# A minibinder against the DNA repair protein MmcB-related protein

The surface that the binder covered on its target, the DNA repair protein MmcB-related protein from Alphaproteobacteria, took in a helix bearing arginines and a methionine, a stretch of strands where hydrophobic and acidic side chains sat together, and part of a long loop rich in proline and glycine. Every structure and outcome here was predicted by computer, and none was measured in an experiment.

Target sequence: MSDDIAASVSDADSRPGKPGLPAGPEDPGLPAGGAPPIFRGVRRALAMRGYASLTEFRLASGRRADVLAIDEAGGILIIEVKSGVPDFRSDQKWREYRDWCDAFYFAVDDGFPTELIPPDCGVMVADAYGAEILREAPVTKLAAARRKTLLLRAAMTGAGRLHRIEDPMFTQM

Starting binder, 68 residues: DLRELIRKIAAEFGENPNDNDVEIYVAMYLQMKKDLEKANGDKPLSDEEVVEYMFYRKIKMVYRARRQ

Folding the sequences together gives this model.
Amino acid sequence: MSDDIAASVSDADSRPGKPGLPAGPEDPGLPAGGAPPIFRGVRRALAMRGYASLTEFRLASGRRADVLAIDEAGGILIIEVKSGVPDFRSDQKWREYRDWCDAFYFAVDDGFPTELIPPDCGVMVADAYGAEILREAPVTKLAAARRKTLLLRAAMTGAGRLHRIEDPMFTQM
Amino acid sequence: DLRELIRKIAAEFGENPNDNDVEIYVAMYLQMKKDLEKANGDKPLSDEEVVEYMFYRKIKMVYRARRQ
């Protein structure tokens, strides 16, 4: 995807014809109560880029990735959402996820100091409504056997969750 | 209609969304309008204001993140 956004951001910030946030009724901004989840913004942006996604995805190791995303070519992304610097610094478990995807991203809000994120990780900035890629992740393609296992696990997880939504009385498959 | 408005304003921001993207933007608009109405009480924004804010917020978010 070309990033017309980078060009638009430069023009929008410097152009007087596109003012910032409207004043008045929006003075307090969007409410922080029940804070809009970055997950929703990340997943909407992934969908616009051709990725379907699952949250809280259980890997074979037993760990749960925040977001697993797959596209029609069988590409696999993992996105870890960090709520702030203490959350980021206290959690070193994300290193394992890089072995389970083709590309790995952190997703953070626009107040996060992104220079703290290792340069070999991708970075998304997100809010409750969307996300933008600030730094593309390096790609390390998964071996074919692991890719197949992950895609099957994603399919089983998605199908199982959908079945429970469509039949809430169902207690097992 | 809302979809035509979204395409018009998206173009002003340099975007040309396909039909699926437009539906995602409709979902964003509906959620954002609901959130803004709760935050702002009795002063609703026009559809144009909400849609313009929807696109501008993406750009502001990138600028703020890169200036950190």

The binder's second helix lay against target residues R40, R44, A47 and M48, and its third helix crossed target D110 and the region from V125 to L134. Both helices touched target Y129. Each step changed the best design so far and was compared with it, and substitutions were carried forward only when they ranked better. Substituted positions always refer to the binder.

## The long loop and the acidic strand

Step 1 changed Y to T at position 56, in the third helix, where the tyrosine only grazed target L21. The design ranked about the same. Threonine found no lasting contact and the binder shifted on the target, which suggested that the ring had contributed little in the starting design.

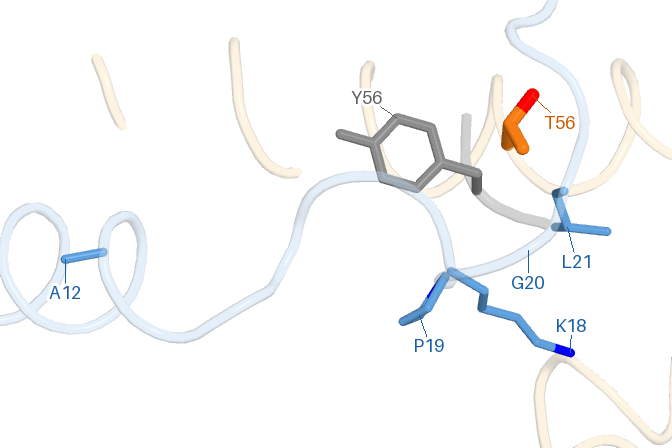
Y to T at position 56, with the old side chain in gray, the new one in orange, and target A12 and K18 to L21 in blue. Throughout, dashed lines are the polar contacts of just the one model drawn; the discussion ignores those that don't recur across predictions.

Step 2 tried K to M at position 58, a third-helix lysine that lay against target E132 and formed a salt bridge with it. This ranked worse. Methionine still touched E132 but had no charge to pair with it, so the missing salt bridge was the likely cost.

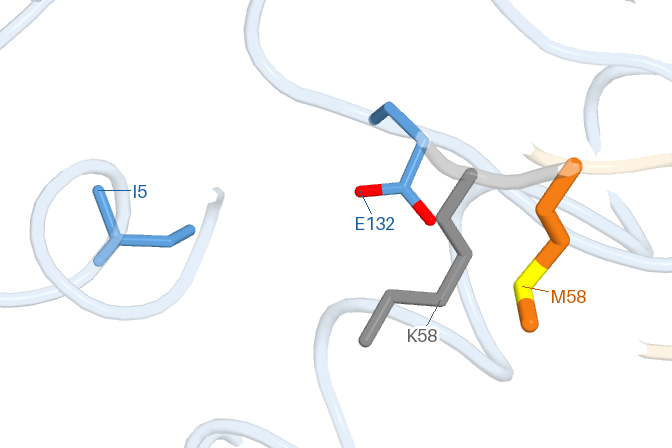
K to M at position 58, with target I5 and E132.

Step 3 substituted A to M at position 39, in the second helix, where alanine brushed target G29 and P31. The ranking hardly moved. Methionine reached target G29, L30 and P31, and binder K60 gained a salt bridge to target D27. Extra contact with this probably flexible loop seemed to be worth little.

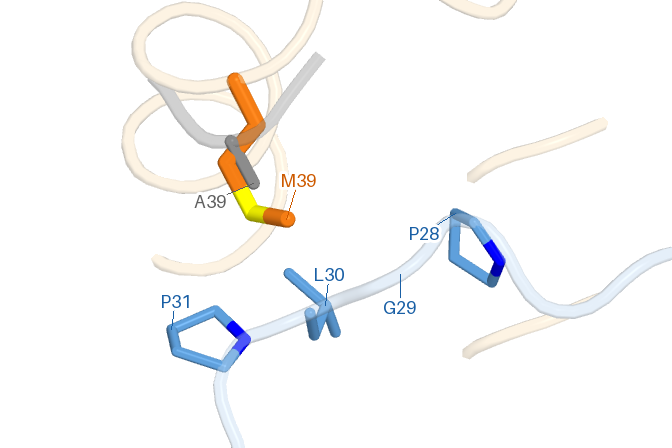
A to M at position 39 beside target P28 to P31, with the old binder laid onto the new pose.

## The target's helix and the binder's periphery

Step 4 made two substitutions in the second helix, I to V at position 24 and Q to H at position 31. The isoleucine had touched target A47 and M48, while the glutamine had rested against target R40 and Y129 and hydrogen-bonded to R40. The pair ranked better and was carried forward.

Valine kept the M48 contact, and histidine hydrogen-bonded to target R44. Elsewhere, binder Y53 gained a hydrogen bond and binder K60 a salt bridge to target D27, binder R57 settled against target D127, and binder M61 lost target A131. A smaller hydrophobe and a new hydrogen-bond partner may have seated the helix more comfortably, but neither substitution was tested alone.

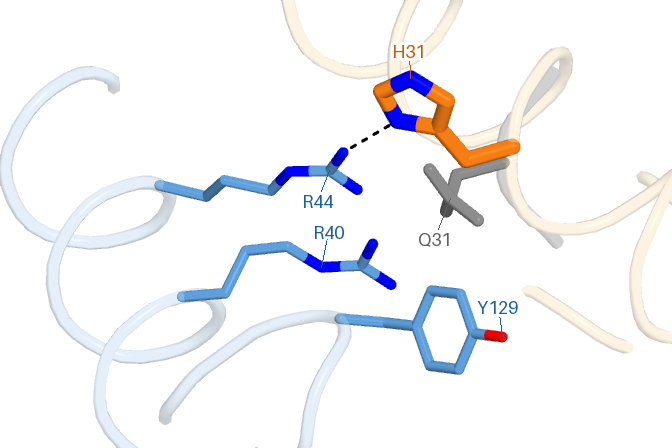
Q to H at position 31, with target R40, R44 and Y129.

Step 5 changed N to H at position 20, a second-helix site without a stable target contact. It ranked worse. Histidine made no lasting contact either, although the pose shifted and binder A39 met target G29. The contacts did not explain the decline.

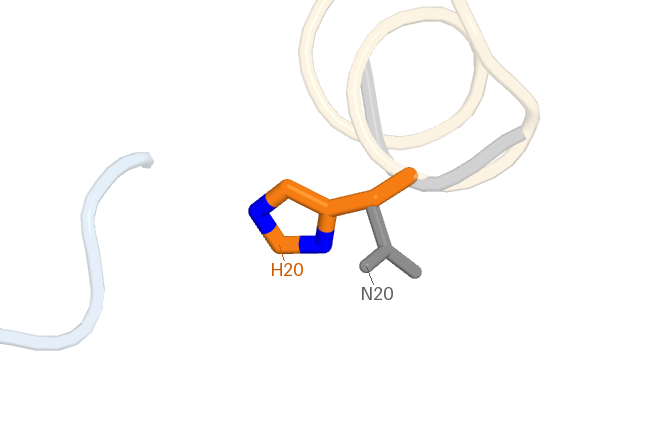
N to H at position 20, with the old binder laid onto the new pose and no target residue near enough to draw.

Step 6 tried E to T at position 49, where the third-helix glutamate did not consistently touch the target. The result ranked worse. Threonine also stayed clear, while the binder moved and its I59 reached target L21. Threonine's poorer fit in helices may have mattered, but the contacts offered no clear cause.

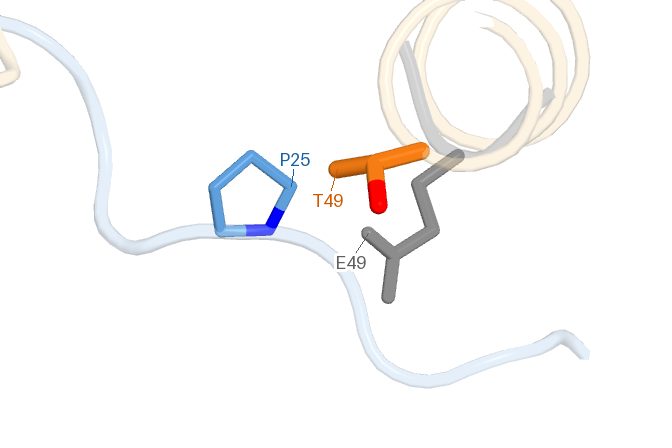
E to T at position 49, with target P25.

Step 7 substituted D to Q at position 21, where the second-helix aspartate lay against target M48. This design ranked far better and became the best so far, now carrying Q21, V24 and H31.

Glutamine kept the contact with M48 and added a hydrogen bond to its backbone. Binder V24 gained target A47, and binder H31 gained target A128 and Y129, although binder R57 packed less against target D127 and binder K60 lost its salt bridge to target D27. Glutamine is longer than aspartate, uncharged and able to donate a hydrogen bond, which probably let it anchor this end of the helix.

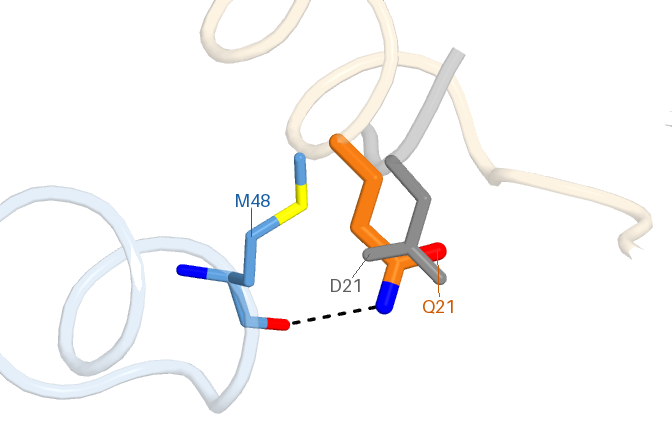
D to Q at position 21, with target M48.

## The strand face and the methionine patch

Step 8 changed K to H at position 58, replacing the lysine that paired with target E132. The design ranked worse. Histidine hydrogen-bonded to E132 and touched target A131, while binder V62 lost target L134 and binder Y63 lost target G20. As with methionine, a largely neutral side chain apparently could not stand in for the salt bridge.

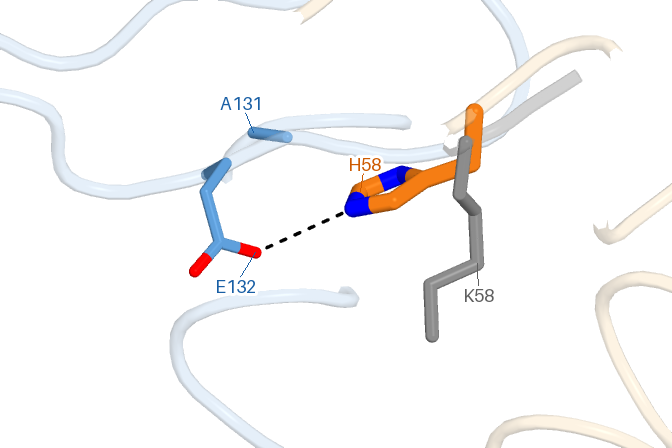
K to H at position 58, with target A131 and E132.

Step 9 tried V to E at position 24, where valine nestled among target R44, A47 and M48. This ranked far worse. Glutamate kept only M48. Binder H31 lost target A128 and binder D35 stopped packing against target Y129, though binder A65 gained target L134. Despite the nearby arginine, a charge was probably costly in a spot that had accepted the nonpolar isoleucine and valine.

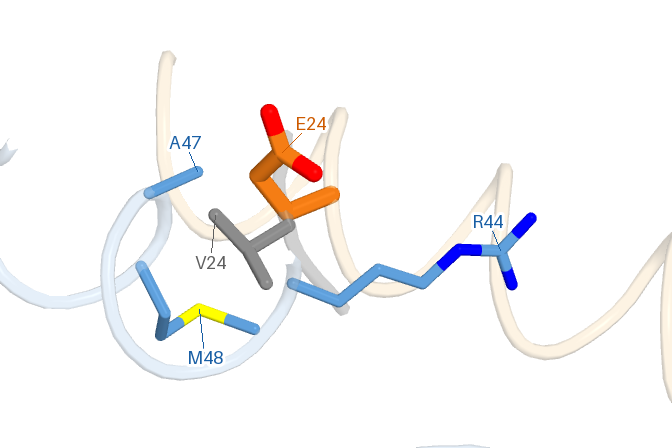
V to E at position 24, with target R44, A47 and M48.

Step 10 substituted Q to R at position 68, the binder's C-terminal residue, which rested on target G111 and F112. There was no real change in rank. Arginine only skimmed target E115, binder K60 lost target L21, and binder M61 lost target D110. Chain ends are often mobile, which might account for the tolerance.

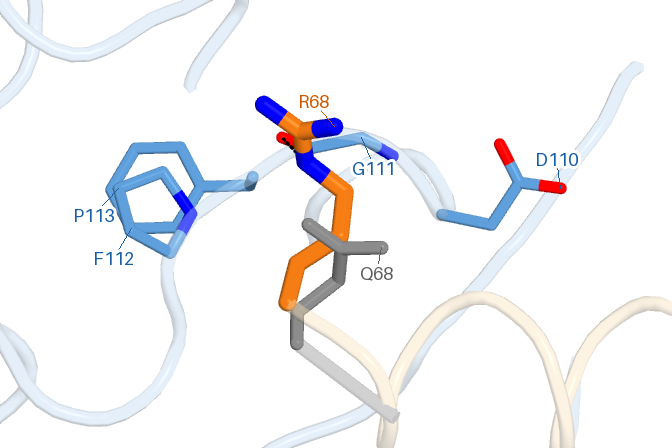
Q to R at position 68, with target D110 to P113.

Step 11 changed A to L at position 65, where the third-helix alanine sat against target D110 and V125. The variant ranked far worse. Leucine touched target L134 instead, and the pose shifted. Along the long loop, binder L45 lost target P28, binder Y53 lost target D27, and binder Y56 lost its hydrogen bond to the backbone of target P22. Leucine was probably too bulky for the alanine's place and displaced the helix.

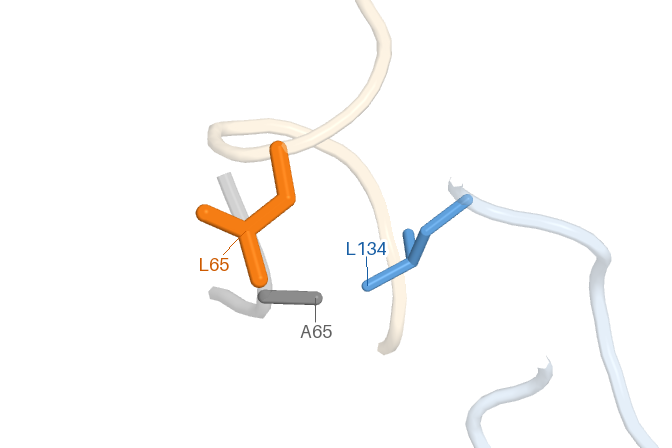
A to L at position 65 beside target L134, with the old binder laid onto the new pose.

## Around the proline-rich loop

Step 12 combined Y to H at position 53 with Q to G at position 68. The third-helix tyrosine had covered target P25, D27, P28 and L30, and the glutamine had touched target G111 and F112. Together they ranked about the same. Histidine merely brushed D27 and L30, and glycine held no contact. In the shifted pose, binder L36 and L45 lost target P28 and binder Y56 lost its hydrogen bond, so these loop contacts appeared dispensable here.

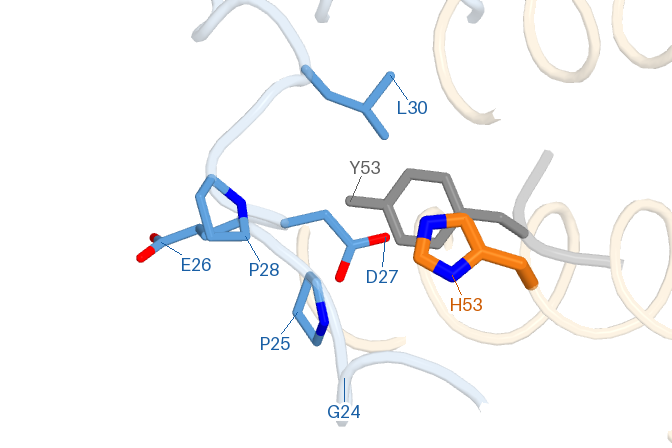
Y to H at position 53, with target G24 to P28 and L30.

Step 13 tried D to T at position 35, in the second helix, where aspartate touched target P31 and Y129 and hydrogen-bonded to Y129. It ranked worse. Threonine preserved the bond and the packing with Y129 but lost P31. The binder shifted, drawing its L36 away from target P28 and L30 and its L45 away from P28. The branched side chain may have disturbed the helix, or the lost charge may have mattered.

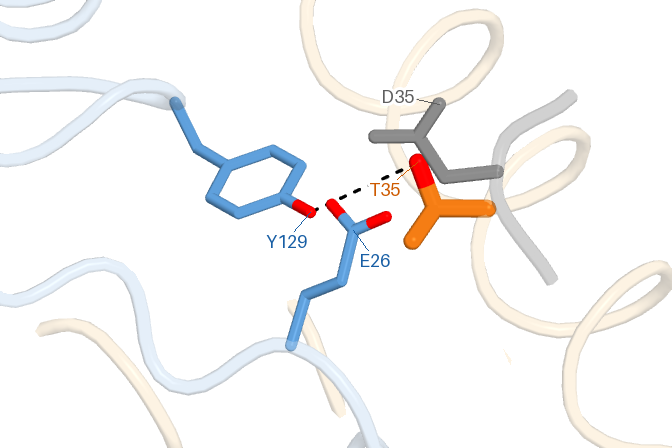
D to T at position 35 beside target E26 and Y129, with the old binder laid onto the new pose.

Step 14 substituted L to F at position 45, in the binder loop between the second and third helices, where leucine touched target P28. The ranking stayed about level. Phenylalanine met target P22 instead and the pose moved, with binder L36 and Y53 losing target L30 and binder Y56 losing its bond to P22. The target's loop seemed to accommodate more than one arrangement.

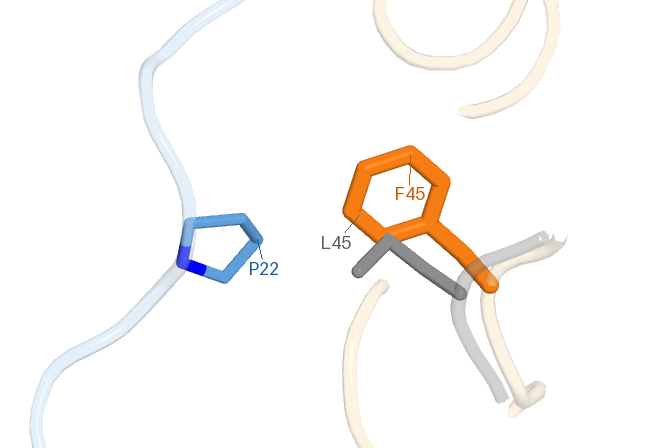
L to F at position 45 beside target P22, with the old binder laid onto the new pose.

## The strand center and the rim of the interface

Step 15 changed M to R at position 61, where the third-helix methionine lay among target D110, V125, A126, D127, A131 and E132. The substitution ranked worse. Arginine kept much of that packing and formed salt bridges with D127 and E132, while binder Q68 lost target F112. Those acids already had partners in binder R57 and K58, so another positive charge may not have repaid the cost of partly burying it.

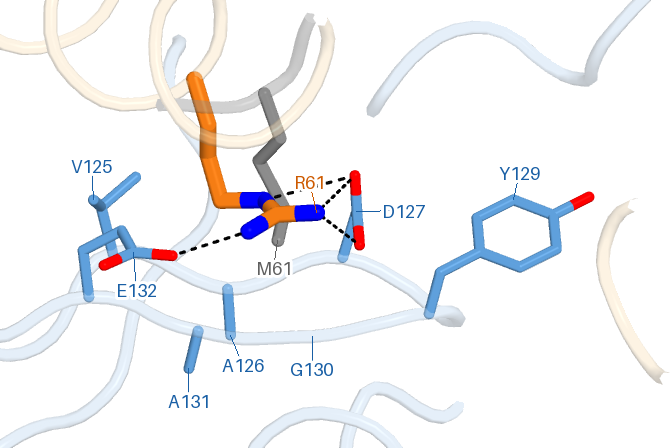
M to R at position 61, with target V125 to D127 and Y129 to E132.

Step 16 paired E to Q at position 52 with Q to L at position 68. The third-helix glutamate had grazed target P25, and the terminal glutamine had lain on target G111 and F112. The design ranked much as before. Binder Q52 still only grazed P25, and binder L68 touched target K18. Both sites were probably too peripheral to matter much, although opposing effects could not be excluded.

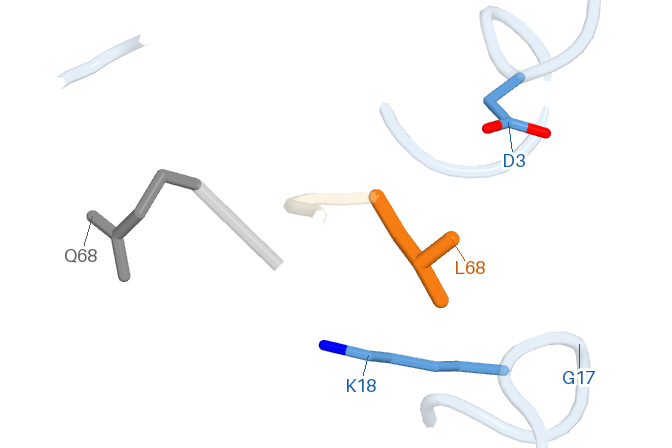
Q to L at position 68 beside target D3, G17 and K18, with the old binder laid onto the new pose.

Step 17 tried N to G at position 40, where the second-helix asparagine hydrogen-bonded to the backbone of target P28. The rank was essentially unchanged. Glycine made no stable contact, while binder A65 gained target L134 and binder Q68 lost target F112. A hydrogen bond at the rim competes with water and may have offered little.

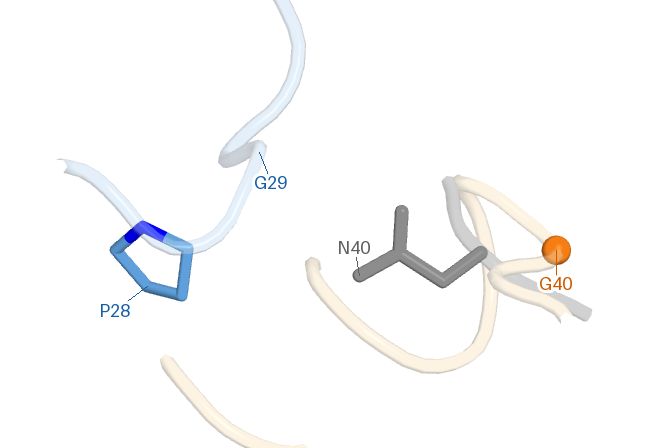
N to G at position 40, with target P28 and G29.

Step 18 combined M to R at position 61 with A to I at position 65. The methionine had touched target D110, V125 to D127, A131 and E132, and the alanine had touched D110 and V125. This combination ranked worse. Arginine formed salt bridges with D110 and D127, and isoleucine lay against target V125 and L134. The pose shifted, costing binder L45 and Y56 contacts with the long loop. Arginine alone had already ranked worse, so isoleucine's share was uncertain.

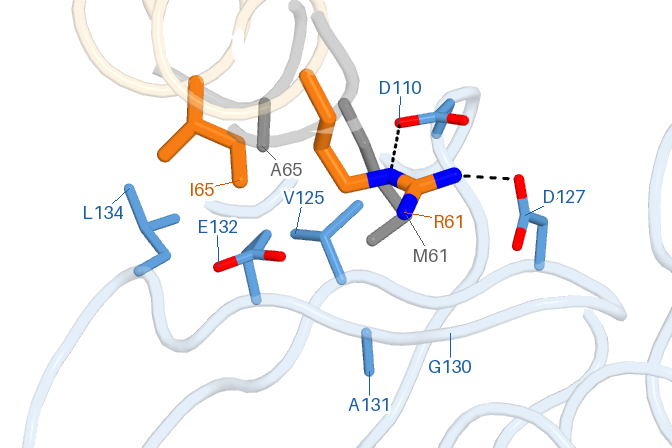
M to R at position 61 and A to I at position 65, with target residues including D110, V125, D127, E132 and L134.

## The whole interface

The best design overall came from step 7. It carried D to Q at position 21, I to V at position 24 and Q to H at position 31, and it ranked far better than the start, with a confidently predicted interface.

Final binder sequence: DLRELIRKIAAEFGENPNDNQVEVYVAMYLHMKKDLEKANGDKPLSDEEVVEYMFYRKIKMVYRARRQ

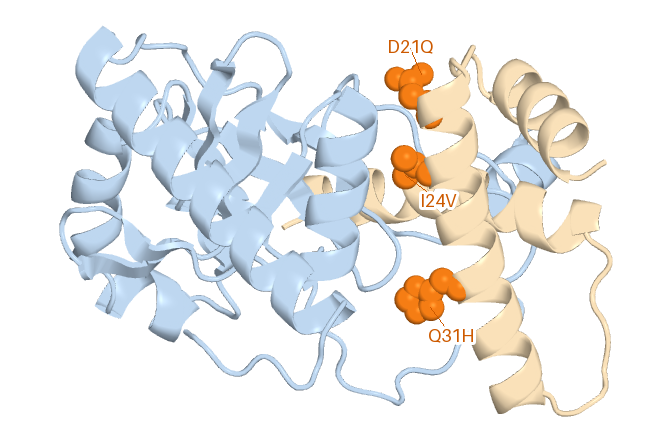
The final complex, with the target in pale blue, the binder in pale orange, and side chains that differ from the start as orange spheres.

Against the target's helix, the predictions favored a neutral hydrogen-bonding side chain at binder position 21, long enough to reach the backbone of target M48. They also favored a compact hydrophobe at position 24 together with histidine at position 31, facing target R44. Beside target Y129, aspartate was preferred to threonine at binder position 35.

On the strands, the predictions favored a positive charge at binder position 58 to pair with target E132, a flexible nonpolar methionine at position 61, and a small residue at position 65 against target D110 and V125. Binder positions 39, 40, 45, 52, 53 and 68 tolerated the substitutions tried, as did position 56 in the starting design.

The changes most harmful to predicted binding were an acid at position 24 and a bulky leucine at position 65. The predictions also argued against removing the charge at position 58, adding one at position 61, and assuming that sites without target contacts, such as 20 and 49, were free to change.